# Mutating a minibinder against a Rhizopus translocase subunit

The target is a mitochondrial import inner membrane translocase subunit from Rhizopus: MSQQFSQNDQRELGQFLEAEQAKARVQQTVHSLTDNCWDKCISKVNNKLDRSEEACLANCVDRFLDTSLFIVKRLEDLRSSAM

The starting design is a three-helix minibinder of 75 residues: MERLRRYLIELVSLPVQLRLAELRGASPEEIRELERRVEEAMERVAEEMARIARELGLSPFGPEFFRVLEEVARQ

In silico complex, binder last:
Amino acid sequence: MSQQFSQNDQRELGQFLEAEQAKARVQQTVHSLTDNCWDKCISKVNNKLDRSEEACLANCVDRFLDTSLFIVKRLEDLRSSAM
Amino acid sequence: MERLRRYLIELVSLPVQLRLAELRGASPEEIRELERRVEEAMERVAEEMARIARELGLSPFGPEFFRVLEEVARQ
Repeated sequence: MSQQFSQNDQRELGQFLEAEQAKARVQQTVHSLTDNCWDKCISKVNNKLDRSEEACLANCVDRFLDTSLFIVKRLEDLRSSAM
Repeated sequence: MERLRRYLIELVSLPVQLRLAELRGASPEEIRELERRVEEAMERVAEEMARIARELGLSPFGPEFFRVLEEVARQ
């Protein structure tokens, strides 16, 4: 009985817990990003986003991704070189 | 990577729309629908981030990966 749940169940539970932690960390990251992009892009509270506000938010996200991927790739390159 | 970009743009746009809807006094039904869409978008982004981190040889849930994301998100 316990053998059936020990090997694959431990791996699956570990992956589930890591995904739940990642979701919480993504949520924190998205909240920070949203607050930053809001401050940069939203000057008035209207009924809906206008086209320039939507473009500003998309550009704000693009900067986040481009910068994040650059840094992550650089860290991966440094780790590979140390090996 | 193009999928992560699309998913993340949607994910950031939805919480902004939710905040605007709350400020304008949108109906509880509209608020609940936006909240559901935020949760679904969050799961898609988390799955794509994990996939990309594995492709780059990083732990998708290690502190180094998320430290970079959080620091950049504040910029």

The site is largely helical. Its hydrophobic surface includes target V26, V30, L33, W38, V61, F64, L65 and V72, with the charged target residues K23, D35 and D62 nearby. Every structure and outcome described here is computed, and none rests on a binding measurement.

Each round mutates the incumbent, the best design so far. Residues belong to the binder unless marked as the target's.

## Round 1: L8K/I9M

In helix 1, L8 rests against target V61, F64 and L65, and I9 against target V61. What follows from lysine and methionine here?

Prediction: The modelled interface deteriorates, and the starting design stays. The variant cannot be placed reliably on the target, so its contacts are unknown. A charge among hydrophobic residues is a plausible cause, although I9M may contribute.

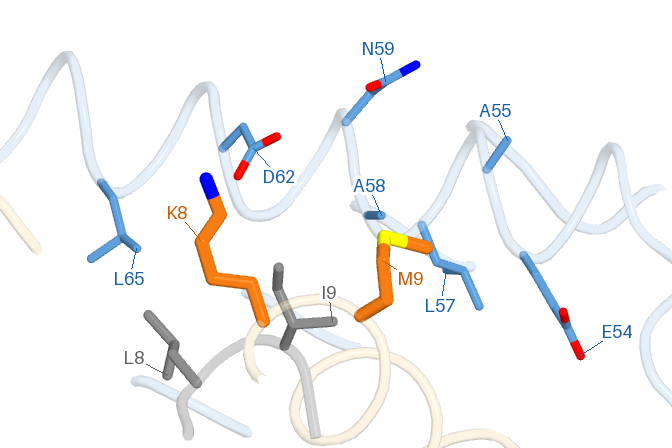
L8K/I9M, with the variant laid onto the earlier pose, shows old side chains in gray, new ones in orange and target residues, including L57, A58, D62 and L65, in blue. Only one of the repeated predictions is pictured each time, with dashes for its possible hydrogen bonds; the discussion ignores those that don't recur across predictions.

## Round 2: L11A/L69F

L11 in helix 1 touches target V30, while L69 in helix 3 touches target F64. What if the first shrinks and the second becomes aromatic?

Prediction: The modelled interface improves greatly, and both mutations are carried forward. A11 only grazes target V30 and T34, F69 meets target F64 and S68, and helix 2 gains contacts through V45 and A46. The ring may fill space better while alanine lets the helices settle, but their effects are not separated.

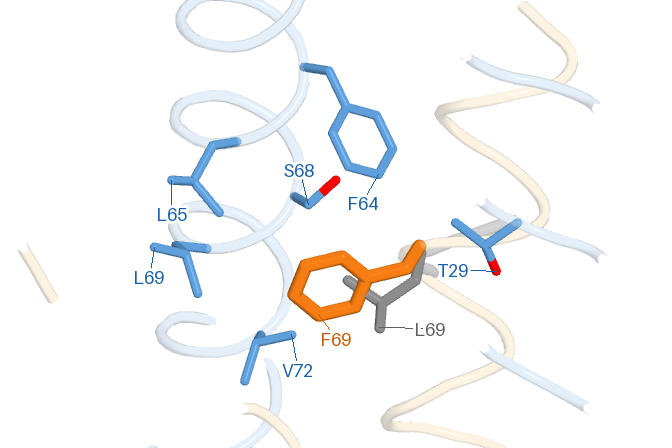
L69F is shown with target F64, L65 and S68.

## Round 3: L23Y/R24M

At the end of helix 1, L23 contacts target W38 and V45, and R24 contacts target N47. How do tyrosine and methionine compare?

Prediction: The modelled interface is essentially unchanged, so the incumbent stays. Y23 keeps only target V45, while M24 spreads along target loop residues V45, N46 and N47. The loss and gain may cancel.

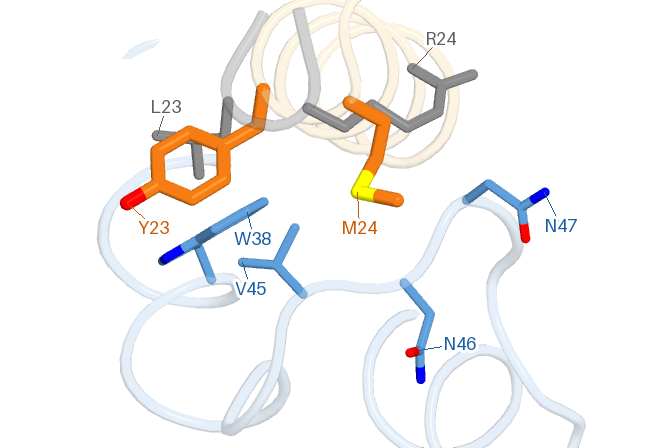
L23Y/R24M appears beside target W38, V45, N46 and N47.

## Round 4: M1W/R19K/L58A/E70G

M1 touches target L69, and loop residue L58 brushes target V72 and R79. R19 lies against target W38 and forms a salt bridge with target D35, as E70 does with target R25. What comes of replacing all four?

Prediction: The modelled interface deteriorates sharply, and the set is dropped. W1 and K19 retain the packing partners, but both salt bridges vanish, and A58 and G70 make no stable contact. Lost charge pairs and a flexible glycine within helix 3 could each be responsible.

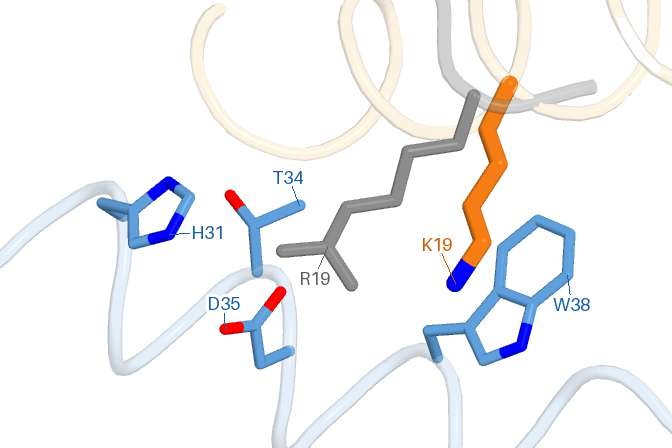
R19K is drawn with target H31, T34, D35 and W38.

## Round 5: V12I/F65L

V12 in helix 1 sits against target L33 and V61, and F65 in helix 3 against target V72. Do these conservative exchanges matter?

Prediction: They do, as the modelled interface deteriorates greatly; neither is kept. I12 adds target T34 and L57, and L65 still reaches target V72, so the contacts do not explain the result. Crowding at position 12 or loss of the ring's bulk at 65 is possible.

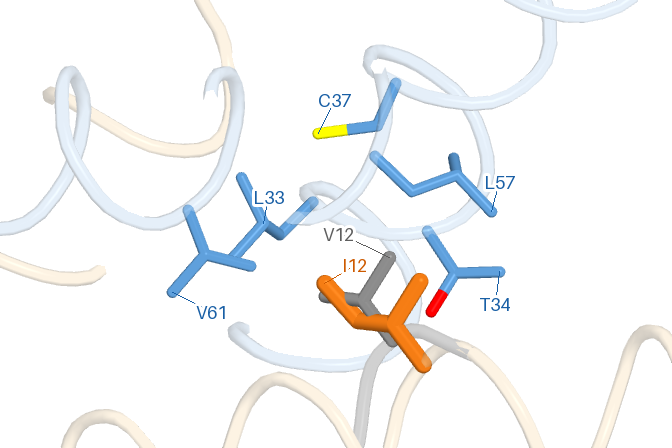
V12I is shown among target L33, T34, L57 and V61.

## Round 6: A46S/V68N

A46 in helix 2 meets target K23 and V26, while V68 in helix 3 meets target S68, I71 and V72. How do polar residues of similar size fare?

Prediction: The modelled interface deteriorates, leaving the incumbent in place. S46 only skims its partners, and N68 retains just target I71. Polar groups probably give up water here without gaining hydrogen bonds in return.

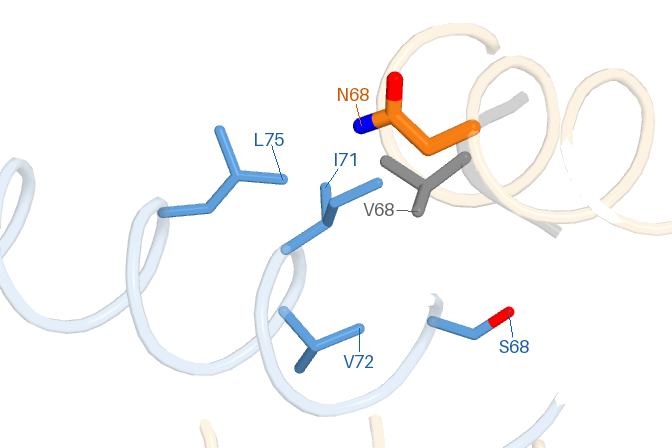
V68N appears with target S68, I71, V72 and L75.

## Round 7: P15L/L20E/L56M/F61Y

In helix 1, P15 grazes target T34, and L20 contacts target W38, V45 and L49. L56 in helix 2 brushes target V72 and E76, and loop residue F61 touches target E18. What is the net effect of these mutations?

Prediction: The modelled interface improves, and all four enter the incumbent. L15 covers target V30, H31 and T34, and M56 settles against target V72. E20 keeps target W38 and V45 but approaches the like charge of target E53; Y61 has no stable contact. Exchanging proline for a helix-friendly leucine may help, though no mutation is isolated.

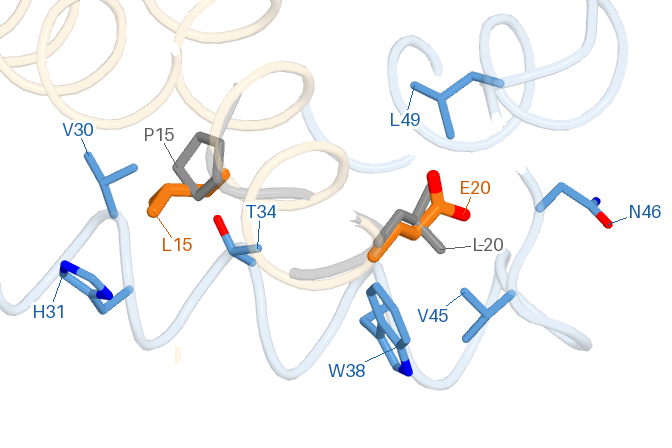
P15L/L20E is drawn with target V30, H31, T34, W38 and V45.

## Round 8: E22R/R67E

E22 in helix 1 has no lasting target contact, and R67 in helix 3 only brushes target R25. What does reversing both charges do?

Prediction: The modelled interface holds level, and the incumbent stays. R22 remains out of contact and E67 still only grazes target R25, so both positions are probably too peripheral to matter much.

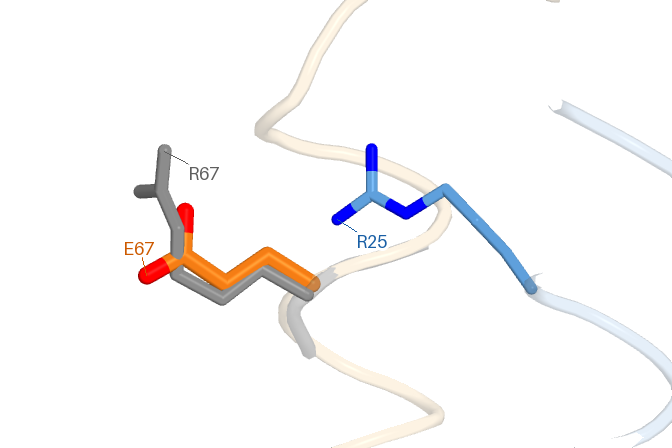
R67E is shown beside target R25.

## Round 9: E43R/E70Y

E43 in helix 2 forms a salt bridge with target K23, and E70 in helix 3 forms one with target R25. What happens with arginine and tyrosine instead?

Prediction: Little changes in the modelled interface overall, and the pair is set aside. R43 disengages, while Y70 lies against target Q28. The two bridges seem dispensable, perhaps because water competes for these charges.

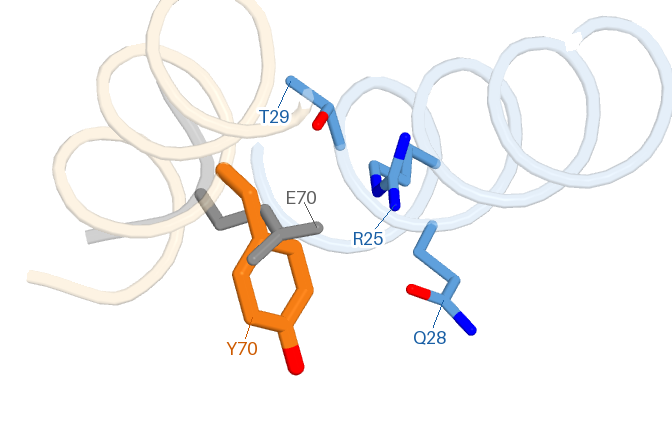
E70Y appears with target R25, Q28 and T29.

## Round 10: M56L/Y61G

M56 rests on target V72, while Y61 has no steady partner. How does the design respond to restoring leucine and removing the ring?

Prediction: The modelled interface stays about the same, and the incumbent is retained. L56 lightly touches target V72 and E76, and G61 makes no stable contact. This suggests that neither M56 nor Y61 is essential to the gain in round 7.

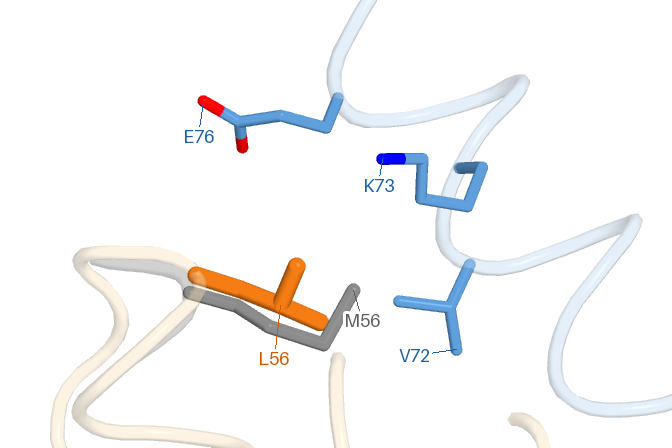
M56L is drawn with target V72, K73 and E76.

## Round 11: I9K/L15S/E20V/E70L

I9 contacts target A58 and V61; L15, target V30, H31 and T34; and E20, target W38 and V45. E70 pairs with target R25. Where does this reshuffling of polarity lead?

Prediction: The modelled interface comes out roughly even, so nothing is adopted. K9 keeps the old packing and adds a salt bridge to target D62, and V20 keeps its partners without the charge conflict. S15 retains only target T34, and L70 moves to target Q28. Gains may be masking losses.

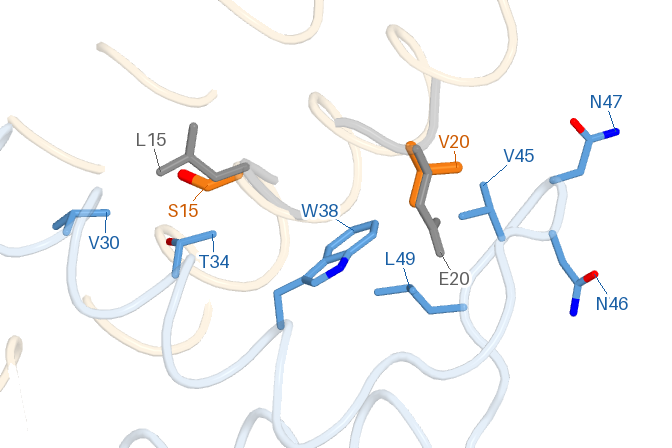
L15S/E20V is shown with target V30, T34, W38 and V45.

## Round 12: L23F/V45L/F69D/A73E

L23 touches target W38 and V45, and the binder's V45 touches target V26. In helix 3, F69 meets target F64 and S68, and A73 meets target T29, L33 and F64. What do two larger hydrophobic residues and two acids bring?

Prediction: The modelled interface deteriorates severely, and the incumbent stands. F23 keeps target V45 and L45 keeps target V26, but D69 and E73 lose all stable contact. The likeliest reason is that carboxylates suit the nonpolar patch around target F64 poorly, though all four changes come together.

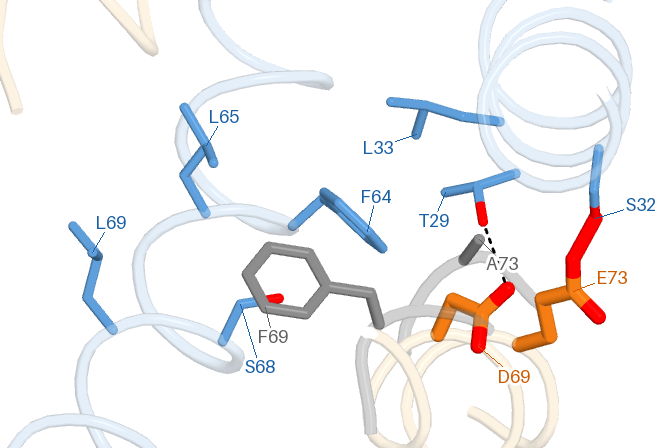
F69D/A73E appears with target T29, L33, F64 and S68.

## Round 13: L58F/F66Y

Loop residue L58 just reaches target V72, while F66 in helix 3 lies on target A22, R25 and V26. What results from adding a ring to one and a hydroxyl to the other?

Prediction: The modelled interface improves, making this the incumbent. F58 spans target V72, L75 and E76, Y66 keeps the same partners, and E64 gains a salt bridge to target R79. Fuller packing by the loop is a reasonable explanation, but F66Y may share in it.

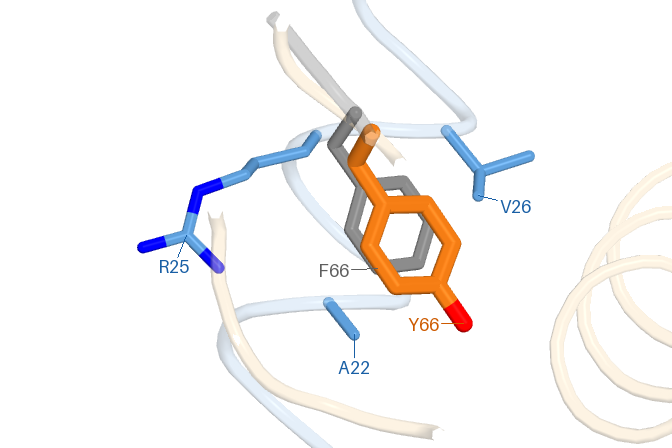
F66Y is drawn with target A22, R25 and V26.

## Round 14: L8Q/L15Y

L8 now sits among target V30, L33, V61, F64 and L65, and L15 covers target V30, H31 and T34. How do glutamine and tyrosine do in their place?

Prediction: The modelled interface deteriorates by a wide margin, and both are discarded. Q8 holds only target L33 and V61, and Y15 only target T34. Together with round 1, this suggests that position 8 needs a hydrophobic side chain, although neither round changes it alone.

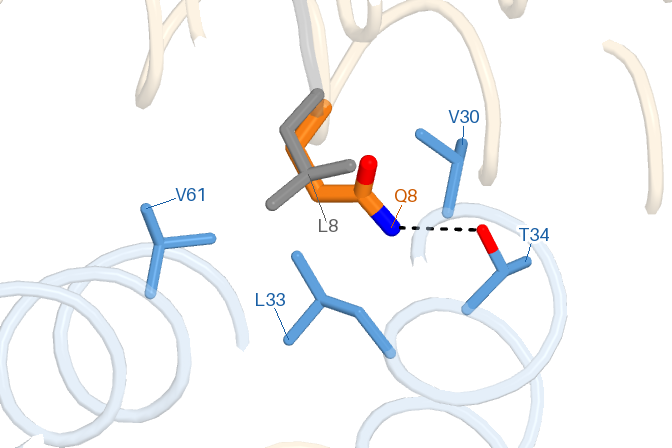
L8Q is shown with target V30, L33, T34 and V61, the old binder laid onto the new pose.

## Round 15: R5W/Y61T

R5 in helix 1 lies along target D62 and L65, forming a salt bridge with the aspartate. In the present incumbent, Y61 touches target E18, A19 and A22. What do tryptophan and threonine change?

Prediction: On balance the modelled interface is unaltered, and the incumbent remains. W5 preserves the packing without the bridge. T61 contacts target E18 and A19 and hydrogen-bonds to the glutamate, which may offset what is lost.

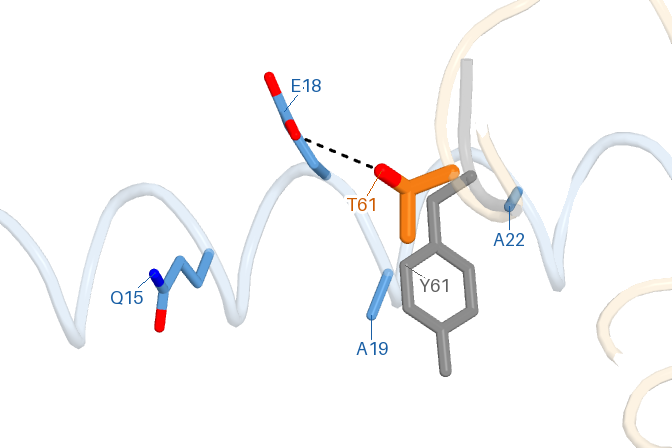
Y61T appears with target Q15, E18, A19 and A22.

## Round 16: V16Q/E70R

V16 in helix 1 nestles against target W38, I42 and L57, while E70 now only skims target R25 and T29. What follows from an amide at one and a positive charge at the other?

Prediction: The modelled interface deteriorates steeply, and the variant is dropped. The pose shifts, with Q16 touching target W38, N46 and L49 and hydrogen-bonding to the backbone of target K44 and L49. R70 has no stable partner. Since position 70 tolerates other changes, the amide may be drawing helix 1 out of place, though repulsion between R70 and target R25 is also possible.

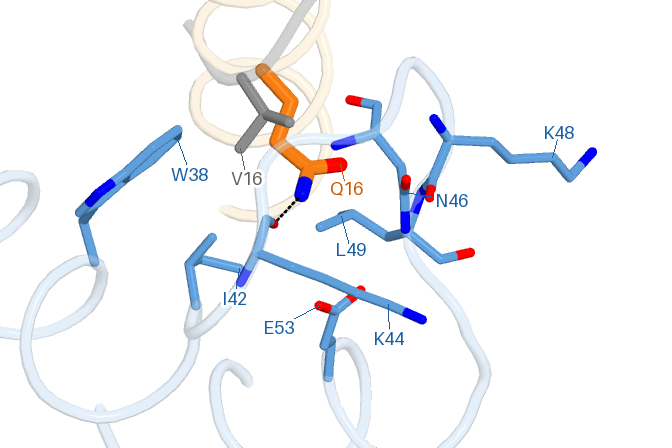
V16Q is drawn with target W38, I42, K44, N46 and L49, the old binder laid onto the new pose.

## Round 17: M1F/M42S/E43Q/E70H

M1 touches target L69, and E70 grazes target R25 and T29. In helix 2, M42 rests on target Q27 and V30, and E43 pairs with target K23. How does this combination fare?

Prediction: The modelled interface deteriorates, so the incumbent is kept. F1 still meets target L69, but S42, Q43 and H70 make only glancing contacts. Because round 9 changes positions 43 and 70 without net cost, lost methionine packing at 42 is the leading suspect.

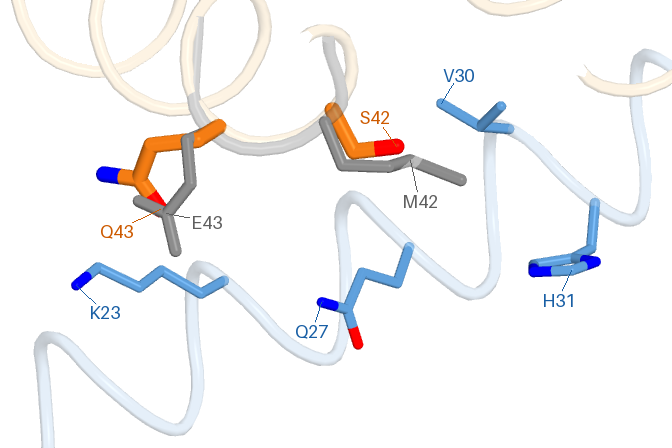
M42S/E43Q is shown with target K23, Q27, V30 and H31.

## Round 18: E20L/M56L

E20 touches target W38 and V45 close to the negative charge of target E53, and M56 contacts target V72 and K73. What if both revert to leucine?

Prediction: The modelled interface is much the same, and the incumbent stays. L20 keeps both packing partners without the like charge, while L56 only brushes target V72 and E76. The effects may be small or may offset each other.

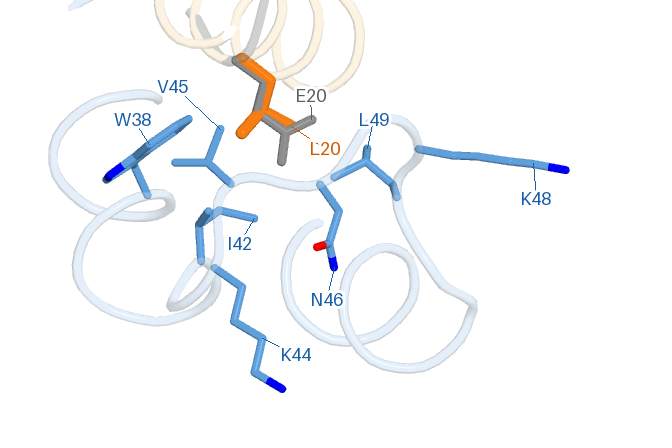
E20L appears with target W38, V45 and L49.

## The resulting design

The best design overall is the incumbent from round 13: MERLRRYLIEAVSLLVQLREAELRGASPEEIRELERRVEEAMERVAEEMARIAREMGFSPYGPEFYRVFEEVARQ

It carries L11A/P15L/L20E/L56M/L58F/F61Y/F66Y/L69F. Its modelled interface improves greatly on the starting one and is predicted with confidence.

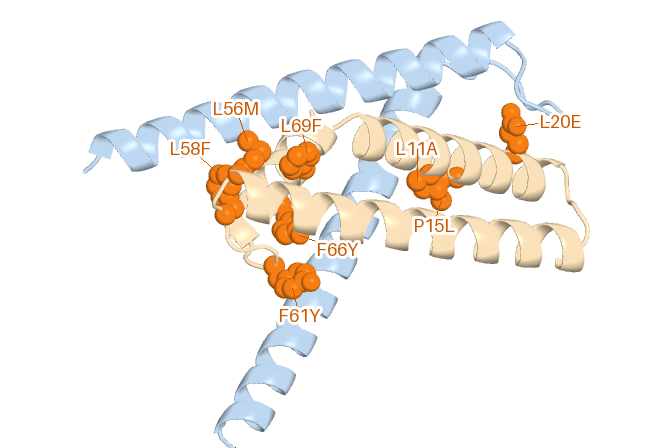
The whole final complex shows the target in pale blue and the binder in pale orange, with side chains that differ from the start as orange spheres.

## What this target wants

The predictions favor closely fitted hydrophobic side chains on helices 1 and 3, although mutations always come in groups, so each position's role is inferred. On helix 1, this means leucine at 8 and valines at 12 and 16, facing target L33, W38, L57 and V61. Alanine at 11 and leucine at 15 belong to favorable combinations, and R19, paired with target D35, appears worth keeping.

On helix 3, the predictions favor aromatic residues at 65, 66 and 69, valine at 68 and alanine at 73, with F69 and A73 meeting target F64. M42 and A46 on helix 2 extend the packing along target K23 to V30, and F58 in the loop covers target V72 and L75.

Positions 5, 20, 22, 43, 56, 61 and 67 appear more permissive, as does 70 in some combinations. The predictions argue against charged or polar residues at 8, 16, 42, 46, 68, 69 and 73. They also caution against judging a mutation by its new contacts: the variants containing V12I and V16Q both reach additional target residues, yet their modelled interfaces deteriorate greatly.